# An antibody Fv against a 2Fe-2S protein from Aquamicrobium

The target was the 2Fe-2S iron-sulfur cluster-binding protein from Aquamicrobium sp.

Target sequence: MATKTITVTDIDSKEYEVELIDGQSLMEVMRDSGLSVLATCGGTCSCATCHVYLDGEWPEHLTVPGGEELDILEGTGQYEPGRSRLSCQIPCAEVEGGRLTVAPD

Starting Fv, numbered sequentially along each chain: VH: EVKLLESGGGLVQPGGSQKLSCAASGFPVSLYRMSWVRQAPGKGLEWIGEINYVRDTTNYTPSLKDKFIISRDNAKNTLYLQMSKVRSEDTALYYCARVFAGSFDYWGQGTTLTVSS VL: DIVMTQAAFSNPVTLGTSASISCRSSKSVSEFLGIRKLYWYLQKPGQSPQLLIYQASNRASGVPDRFSSSGSGTDFTLRISRVEAEDVGVYYCAQRDGDPSTFGGGTKLEIK

Modelled complex:
């Protein structure tokens, strides 16, 4: 059984390969790998702490933020339609691979 | 500065059709969700519907979804409300509003539609 | 539809004193990542509505700090300290948690 991974460009501009774990979000696996994402979107003033840009080709349903997520993303001032997502809202189980970039805070 | 200006109101007979326009300036309508909200004379505010710029999807108050169509023309920076089969209860002041972070942060002055027999 | 209930009139208020305006929803307004989709608008006489409070507790740009909001679940309150003559108008709460978005019936603030 092959382990699924994603490639993440962190804020240091370096690429990291992150193992996907079913039952977790992309934010959780990136945070637990030591990358520059935080789980504090629900507890602090910065709801953009798990904001990422999806790079290259992704399934269309993964590129569309929900309405509530969009409210948060628009407030960041760094929202890019079609690319921006909150990584806490993407379950690893829905991802087969891909590339993403952690958004600057 | 952000401005919204509605137009196209006036007197319409029951069963008729009307198209309202909302000219936007100071921001591109292609990058914001936009809503229509109406206010019947002496009454409160009623949300009509919204167009989402992410996929140009629309959403409406259920009782209005078969009568009203929201569209936009990004080249003209203009939002539209197409109304059909209007009835006397559609008499109202019609506002367009910009949506940002879930709020209606800018409103136009409104345009009045009057439906008479 | 989520029904938002407001009294049509506040108790008349003396200038310089505080006022409170209540809003009750027929269904709990849920929290998503710390955000509650509850909004307050003021419509002054003869004017378009203007945003006062967004996402339950944040003041819109240019809104004085004498306006504040509190509440969760089904009960929300807008507070206005040191009421001024310019505060006269109709205050609407609105929810955008359920579909469709709905407004309360509006509460008219009156000065004694």
């Amino acid at each position: 059984m092959a382990t699924k991974t994603i490639t993440v460009t962190d804020i240091d501009s370096k690429e990291y390969e992150v193992e996907l774990i079913d039952g977790q979000s992309l934010m959780e696996v990136m945070r637990d790998s030591g990358l520059s994402v935080l789980a504090t979107c629900g507890g602090t003033c910065s709801c953009a702490t798990c904001h990422v840009y999806l790079d290259g080709e992704w399934p269309e349903h993964l590129t569309v933020p929900g309405g509530e997520e969009l409210d948060i993303l628009e407030g960041t001032g760094q929202y890019e339609p079609g690319r921006s997502r909150l990584s806490c809202q993407i379950p690893c189980a829905e991802v087969e691979g891909g590339r993403l970039t952690v958004a600057p805070d | 500065e952000v401005k919204l200006l509605e137009s196209g109101g006036g007197l319409v007979q029951p069963g008729g059709s009307q198209k309202l326009s909302c000219a936007a300036s100071g921001f591109p309508v292609s990058l914001y969700r936009m809503s229509w909200v109406r206010q019947a004379p002496g009454k409160g505010l009623e949300w009509i519907g919204e167009i989402n710029y992410v996929r140009d999807t629309t959403n409406y108050t259920p009782s209005l979804k078969d009568k009203f169509i929201i569209s936009r023309d990004n080249a003209k920076n203009t939002l539209y409300l197409q109304m059909s089969k209007v009835r006397s209860e559609d008499t109202a002041l019609y506002y367009c509003a910009r949506v940002f972070a879930g709020s209606f942060d800018y409103w136009g002055q409104g345009t009045t539609l009057t439906v008479s027999s | 539809d989520i029904v938002m209930t407001q009294a049509a009139f506040s108790n008349p208020v003396t200038l310089g004193t505080s006022a409170s305006i209540s809003c009750r929803s027929s269904k709990s307004v849920s929290e998503f990542l710390g955000i509650r989709k509850l909004y307050w608008y003021l419509q002054k006489p003869g004017q378009s509505p203007q945003l006062l409070i967004y996402q339950a507790s944040n003041r819109a740009s240019g809104v004085p700090d004498r306006f504040s909001s509190s509440g969760s679940g089904t009960d929300f309150t807008l507070r206005i300290s040191r009421v001024e003559a310019e505060d006269v108008g109709v205050y609407y709460c609105a929810q955008r948690d359920g579909d469709p978005s709905t407004f309360g019936g509006g509460t008219k603030l009156e000065i004694k």

All structures and binding effects here were computed, and none has been tested by experiment.

## The light-chain loops and their heavy-chain partners

The first mutant put aspartate in place of light Ser30 and arginine in place of light Gly34, two CDR-L1 residues with no steady hold on the target. It ranked far lower than the starting design in the prediction. No reliable binding pose emerged. Losing a flexible glycine or adding charges may have disturbed the loop, whose Phe32, Leu33 and Ile35 all rested on target Ile72.

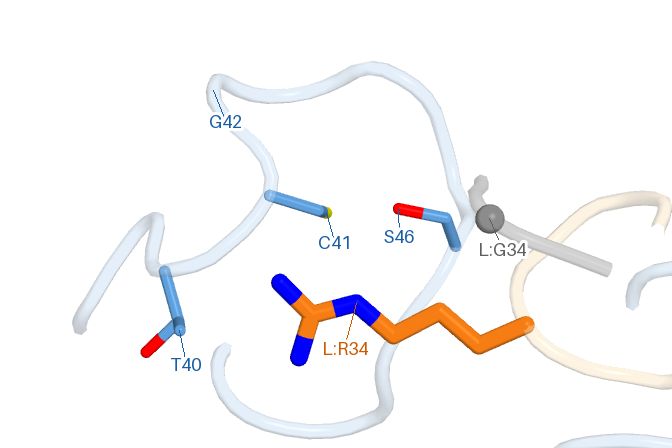
Arginine in place of light Gly34 near target Thr40, Cys41, Gly42 and Ser46, with the old side chain gray, the new one orange and the target's residues blue. Each close-up shows one of several predicted models, with close polar atoms joined by dashes; the text counts only contacts that most of the models share.

Next came isoleucine in place of heavy Thr58, which made no lasting contact, and serine in place of light Asp97, which lay close to target Glu68. The pair was predicted to be helpful and became the best design so far. Ser97 only grazed Glu68, Ile58 stayed off the target, and heavy Arg55 gained contact with target Glu60. Relief of repulsion between two carboxylates was a plausible reason, although neither change was tried alone.

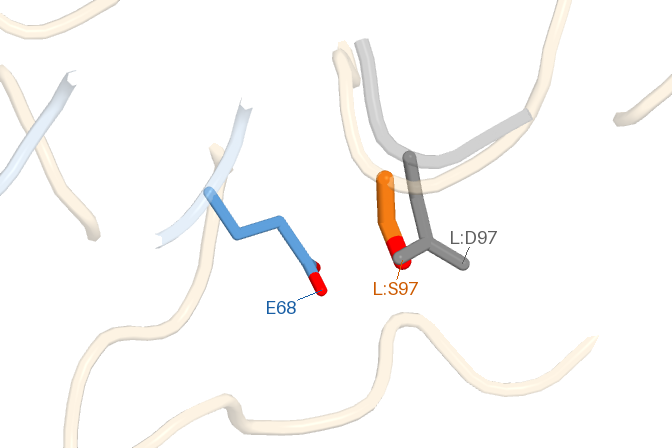
Serine in place of light Asp97, beside target Glu68.

Glutamate in place of heavy Val54 was combined with isoleucine in place of light Leu33. The valine had rested on target Val64, and the leucine on target Ile72 and Cys88. This mutant was computed to be strongly unfavorable and was set aside. The model could not place it with confidence. A charge against a nonpolar patch could have been costly, as could branching nearer the backbone at light 33.

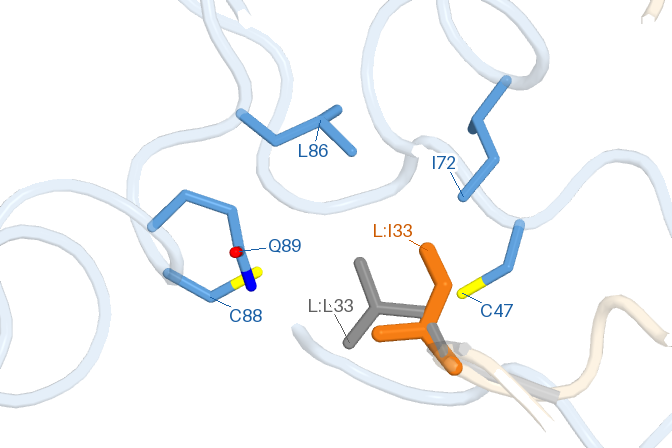
Isoleucine in place of light Leu33, overlaid on the earlier pose with target Cys47, Ile72, Leu86, Cys88 and Gln89.

Another mutant carried isoleucine in place of heavy Phe100, which lay against target Glu74 from CDR-H3, and asparagine in place of light Leu33, the neighbor of Ile72 and Cys88. It came out far behind in the prediction. With no dependable pose to inspect, the cause was uncertain: an aromatic face had been removed, and a polar amide had entered a hydrophobic contact.

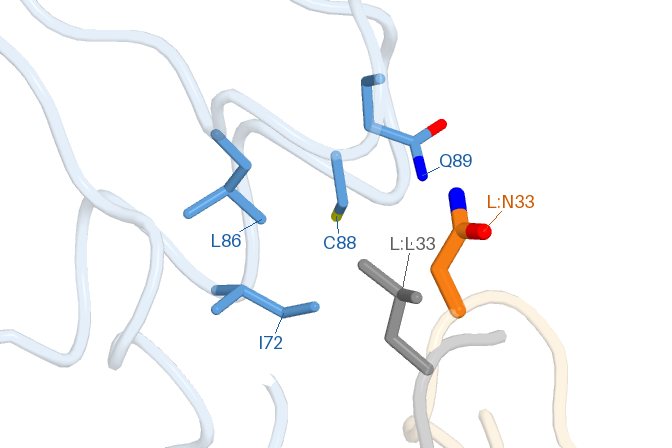
Asparagine in place of light Leu33, overlaid on the earlier pose with target Ile72, Leu86, Cys88 and Gln89.

## CDR-H2 and the surface from Val64 to Pro81

Isoleucine in place of heavy Val54, which touched target Val64, was paired with asparagine in place of heavy Asp56, which had no regular partner. The mutant scored above the best design so far in the prediction and replaced it. Ile54 reached target Pro65 and Leu70 as well as Val64, and heavy Tyr53 gained packing on target Pro81. Asn56 stayed clear of the target. Wider nonpolar contact or one less negative charge near an acidic surface might have helped.

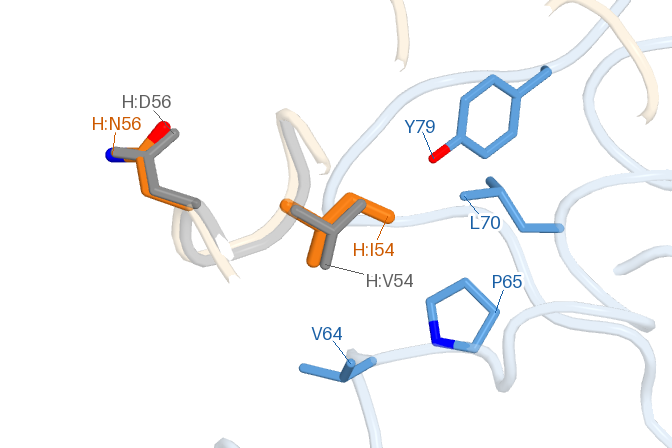
Isoleucine in place of heavy Val54 and asparagine in place of heavy Asp56, with target Val64, Pro65, Leu70 and Tyr79.

Histidine in place of heavy Tyr53 came with lysine in place of light Phe32. The tyrosine had lain against target Leu70, Tyr79 and Pro81 and hydrogen-bonded to Glu74 and Tyr79, while the phenylalanine covered target Glu68, Glu69, Ile72 and Gln89. The changes were predicted to be very harmful and were dropped. No credible pose remained, perhaps because both chains had given up a broad, well-seated ring at once.

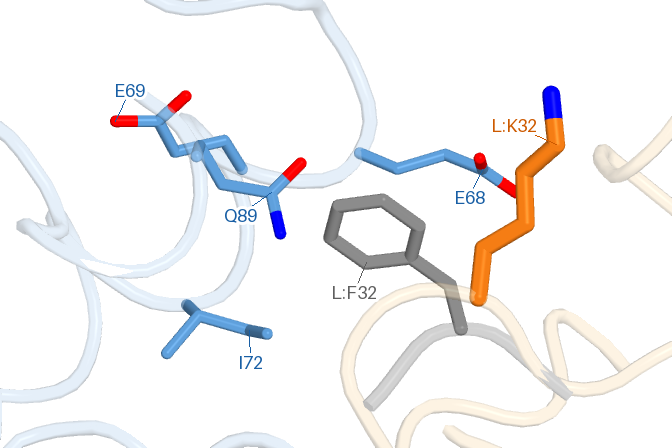
Lysine in place of light Phe32, overlaid on the earlier pose with target Glu68, Glu69, Ile72 and Gln89.

The following mutant had tryptophan in place of heavy Tyr53, with its packing and hydrogen bonds, and alanine in place of heavy Val99, which only brushed target Glu74. Its computed rank was far below the best design so far. The complex again could not be modeled with confidence. Tryptophan is bulkier than tyrosine and lacks the hydroxyl, so it may have fitted poorly, but the alanine could also have weakened support for CDR-H3.

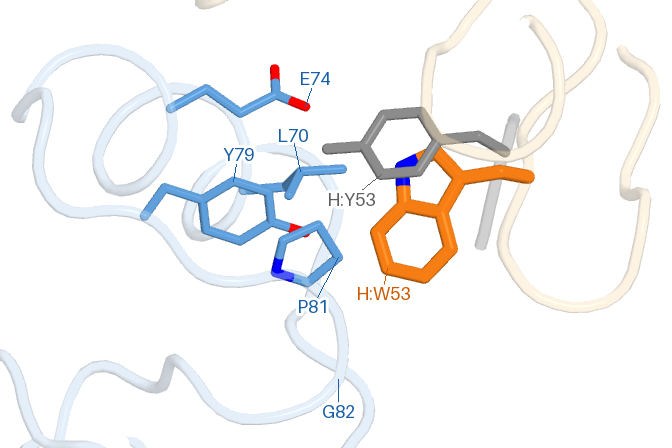
Tryptophan in place of heavy Tyr53, with target Leu70, Glu74, Tyr79, Pro81 and Gly82.

## The rim of the interface and its neighboring loops

Serine in place of light Gly98 altered a CDR-L3 position without steady target contact. The change was predicted to be harmless but brought no clear gain, so glycine stayed. The serine found no partner either, and the loop apparently had room for it.

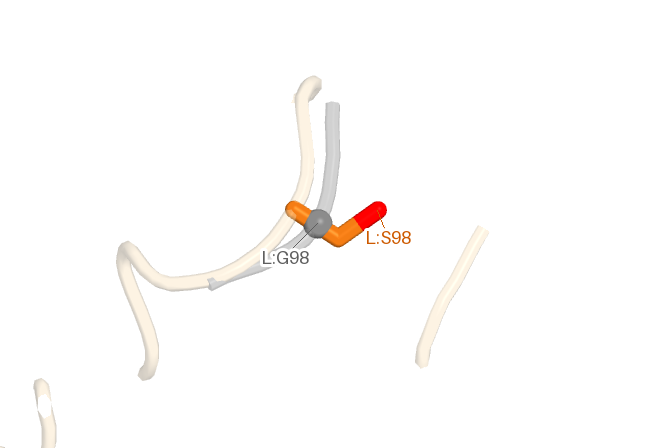
Serine in place of light Gly98, with no target residue near enough to draw.

Asparagine in place of heavy Leu31 and lysine in place of heavy Ser103 involved CDR-H1 and CDR-H3 residues that did not consistently touch the target. This mutant came out ahead in the prediction, and both changes were carried forward. Neither new side chain engaged the target, but light Lys37 gained a hydrogen bond to the backbone of target Glu68. Extra positive charge may have suited the acidic surface, though the contacts offered no direct explanation.

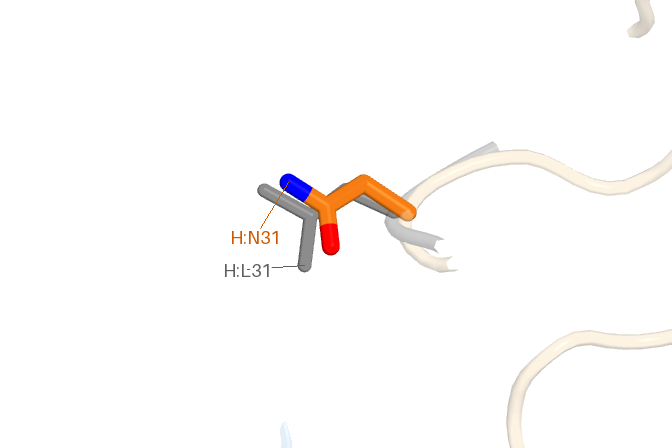
Asparagine in place of heavy Leu31, with no target residue near enough to draw.

Lysine in place of heavy Tyr53 was tried with isoleucine in place of light Gly34. The tyrosine had packed against target Leu70, Glu74, Tyr79 and Pro81 while keeping its hydrogen bonds, and the glycine had skimmed target Gly42 and Gly43. The mutant ranked far lower in the prediction and was not kept. It yielded no trustworthy pose. The lost ring could have been responsible, as could a branched side chain crowding the target's glycine loop.

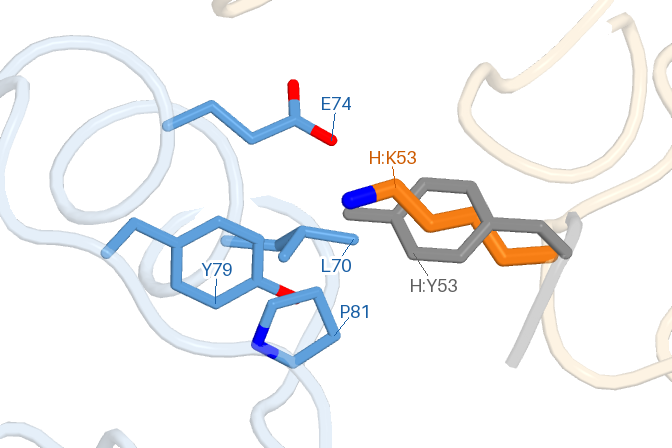
Lysine in place of heavy Tyr53, overlaid on the earlier pose with target Leu70, Glu74, Tyr79 and Pro81.

Serine in place of light Pro100 changed a CDR-L3 residue that had no stable contact. It was computed to be favorable, giving a new best design so far. The serine stayed off the target, but light Arg96 formed a salt bridge with target Asp71, and the backbone of light Gly98 hydrogen-bonded to Glu68. Light Lys37 lost its bond to the Glu68 backbone and its packing on Asp71. Removing the rigid proline probably let the loop settle differently against the acidic helix.

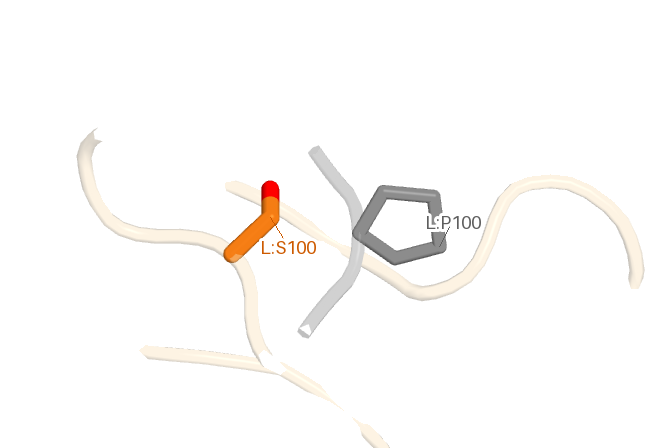
Serine in place of light Pro100, with the old binder overlaid on the new pose and no target residue near enough to draw.

## Heavy 53 to 55 and CDR-L1

One mutant combined lysine in place of heavy Tyr53 with histidine in place of heavy Arg55. The tyrosine had rested on target Leu70 and Tyr79 and hydrogen-bonded to Glu74 and Tyr79, whereas the arginine only brushed target Glu60 and Val64. The pair was predicted to be very harmful and was discarded. Lys53 touched Leu70 and formed a salt bridge with Glu74, His55 lay on Val64, and light Lys37 regained packing on Asp71. The new salt bridge seemed a poor substitute for the contact with Tyr79, though losing the arginine may also have mattered.

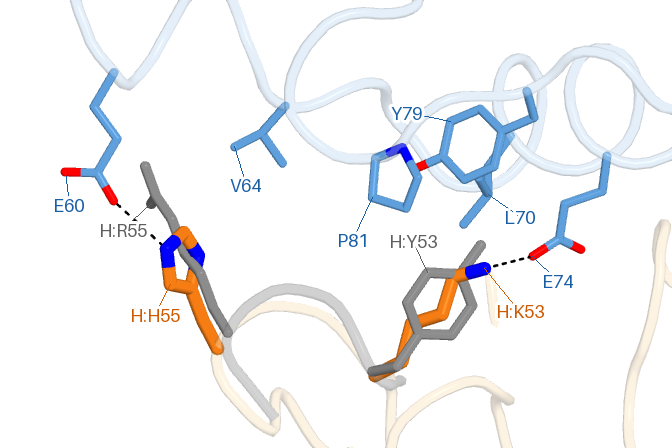
Lysine in place of heavy Tyr53 and histidine in place of heavy Arg55, with target Glu60, Val64, Leu70, Glu74, Tyr79 and Pro81.

The same two residues, with the same contacts, were then exchanged differently: histidine in place of heavy Tyr53 and glycine in place of heavy Arg55. This mutant scored far below the best design so far in the prediction. His53 hardly reached Leu70 and Glu74, Gly55 had no steady contact, and heavy Ile54 came away from Val64, Pro65 and Leu70. Light Lys37 gained a salt bridge with Glu68 and packing on Asp71, but a shorter ring and a more flexible backbone appeared to have loosened CDR-H2.

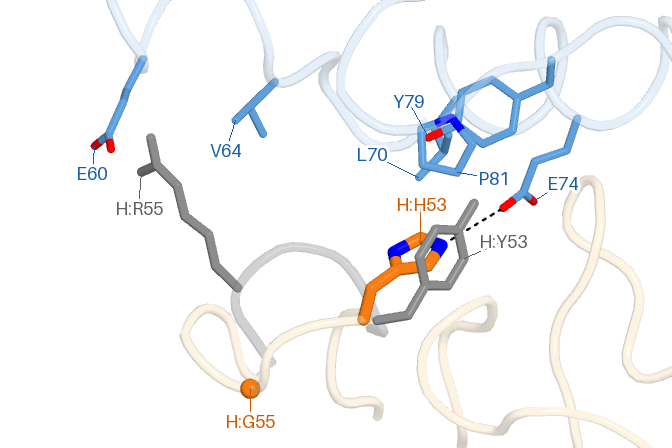
Histidine in place of heavy Tyr53 and glycine in place of heavy Arg55, with target Glu60, Val64, Leu70, Glu74, Tyr79 and Pro81.

Valine in place of heavy Ile54 restored the starting residue where isoleucine had covered target Val64, Pro65 and Leu70. The prediction ranked the two about level, and isoleucine was retained. Valine kept Val64 and Leu70 but missed Pro65. That contact therefore seemed dispensable, suggesting that the earlier gain may have owed something to Asn56.

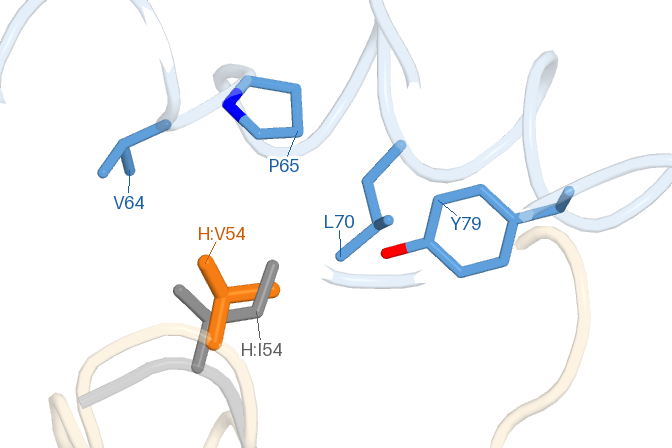
Valine in place of heavy Ile54, with target Val64, Pro65, Leu70 and Tyr79.

Tryptophan in place of heavy Ile54, on that same nonpolar patch, accompanied lysine in place of light Phe32, which lay across target Glu68, Glu69, Ile72 and Gln89. The mutant came out behind in the prediction and was not adopted. The pose shifted: Trp54 kept the patch and added target Gly82 and Arg85, while Lys32 formed a salt bridge with Glu68, bonded to the Thr44 backbone and, like light Leu33, touched Ser46. Heavy Tyr53 no longer packed on Tyr79, nor light Ile35 on Ile72. The added contacts apparently did not repay those losses.

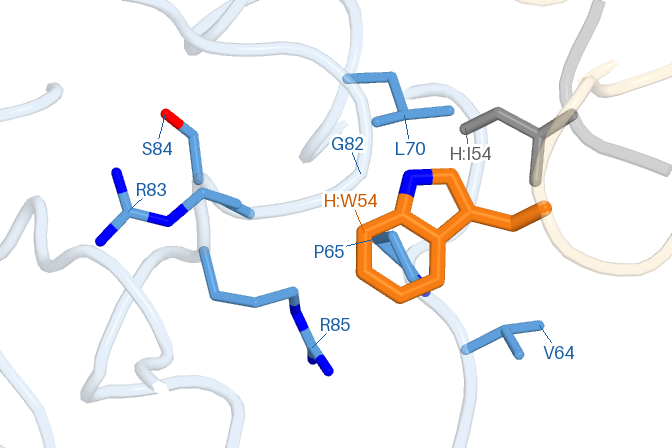
Tryptophan in place of heavy Ile54, with target Val64, Pro65, Leu70, Gly82, Arg83, Ser84 and Arg85.

Alanine in place of heavy Ile54, again at Val64, Pro65 and Leu70, was joined by isoleucine in place of light Leu33, which rested on target Ile72. The combination was computed to be unfavorable. Ala54 only skimmed Val64, Leu70 and Tyr79, and Ile33 lay against target Cys47 instead of Ile72. Heavy Arg55 reached the Pro65 backbone and Gly66, but heavy Tyr53 lost its hold on Leu70 and Tyr79. Thinner packing on either chain could have accounted for the drop.

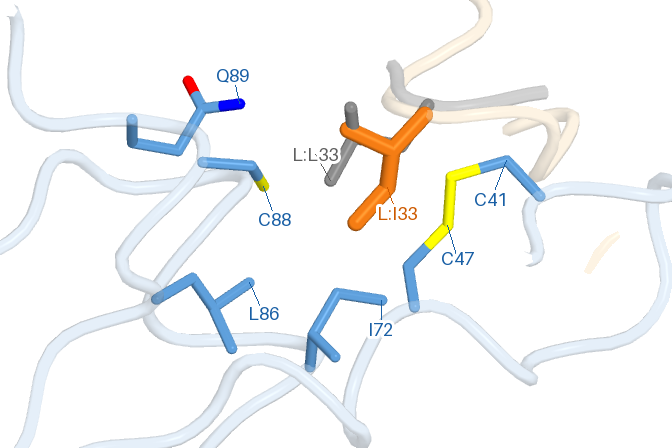
Isoleucine in place of light Leu33, with target Cys41, Cys47, Ile72, Leu86, Cys88 and Gln89.

## The complex as a whole

The best design overall carried heavy Asn31, Ile54, Asn56, Ile58 and Lys103 with light Ser97 and Ser100. It ranked far higher than the start in the prediction, and its interface was modeled with confidence.

Final Fv: VH: EVKLLESGGGLVQPGGSQKLSCAASGFPVSNYRMSWVRQAPGKGLEWIGEINYIRNTINYTPSLKDKFIISRDNAKNTLYLQMSKVRSEDTALYYCARVFAGKFDYWGQGTTLTVSS VL: DIVMTQAAFSNPVTLGTSASISCRSSKSVSEFLGIRKLYWYLQKPGQSPQLLIYQASNRASGVPDRFSSSGSGTDFTLRISRVEAEDVGVYYCAQRSGDSSTFGGGTKLEIK

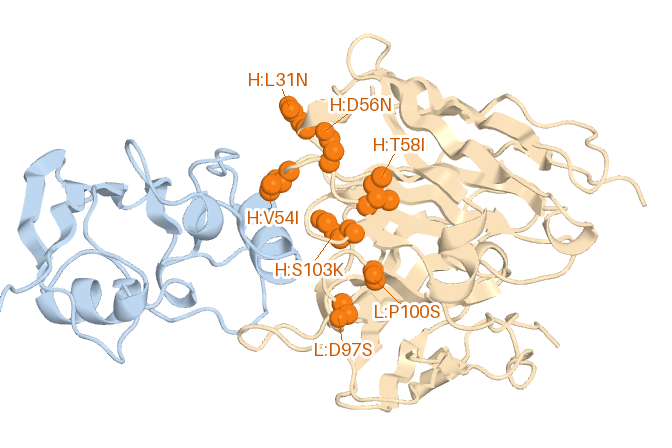
The final complex, with the target pale blue, the binder pale orange and side chains that differ from the start as orange spheres.

The predictions favored a binder that met the target's acidic helix with basic side chains and backbone hydrogen bonds. Heavy Arg33 paired with Asp71 and Glu74, and light Lys37 and Arg96 with Asp71. The backbones of heavy Ala101, heavy Gly102 and light Gly98 bonded to Glu74, Asp71 and Glu68, respectively. A neutral residue at light 97 and serine at light 100 suited this arrangement.

Around those charges, the models favored close packing: tyrosine at heavy 53 for Leu70, Glu74 and Tyr79, isoleucine or valine at heavy 54 for the Val64 patch, phenylalanine at heavy 100 against Glu74, and light Phe32, Leu33 and Ile35 around Ile72. Every mutant that replaced heavy Tyr53 or Phe100, or light Phe32, Leu33 or Gly34, fell behind, although each also carried a second change. With that caveat, the predictions argued against acidic residues facing the helix, charge or a very different size at heavy 54, bulk at light 34, and trading a well-packed aromatic ring for a salt bridge.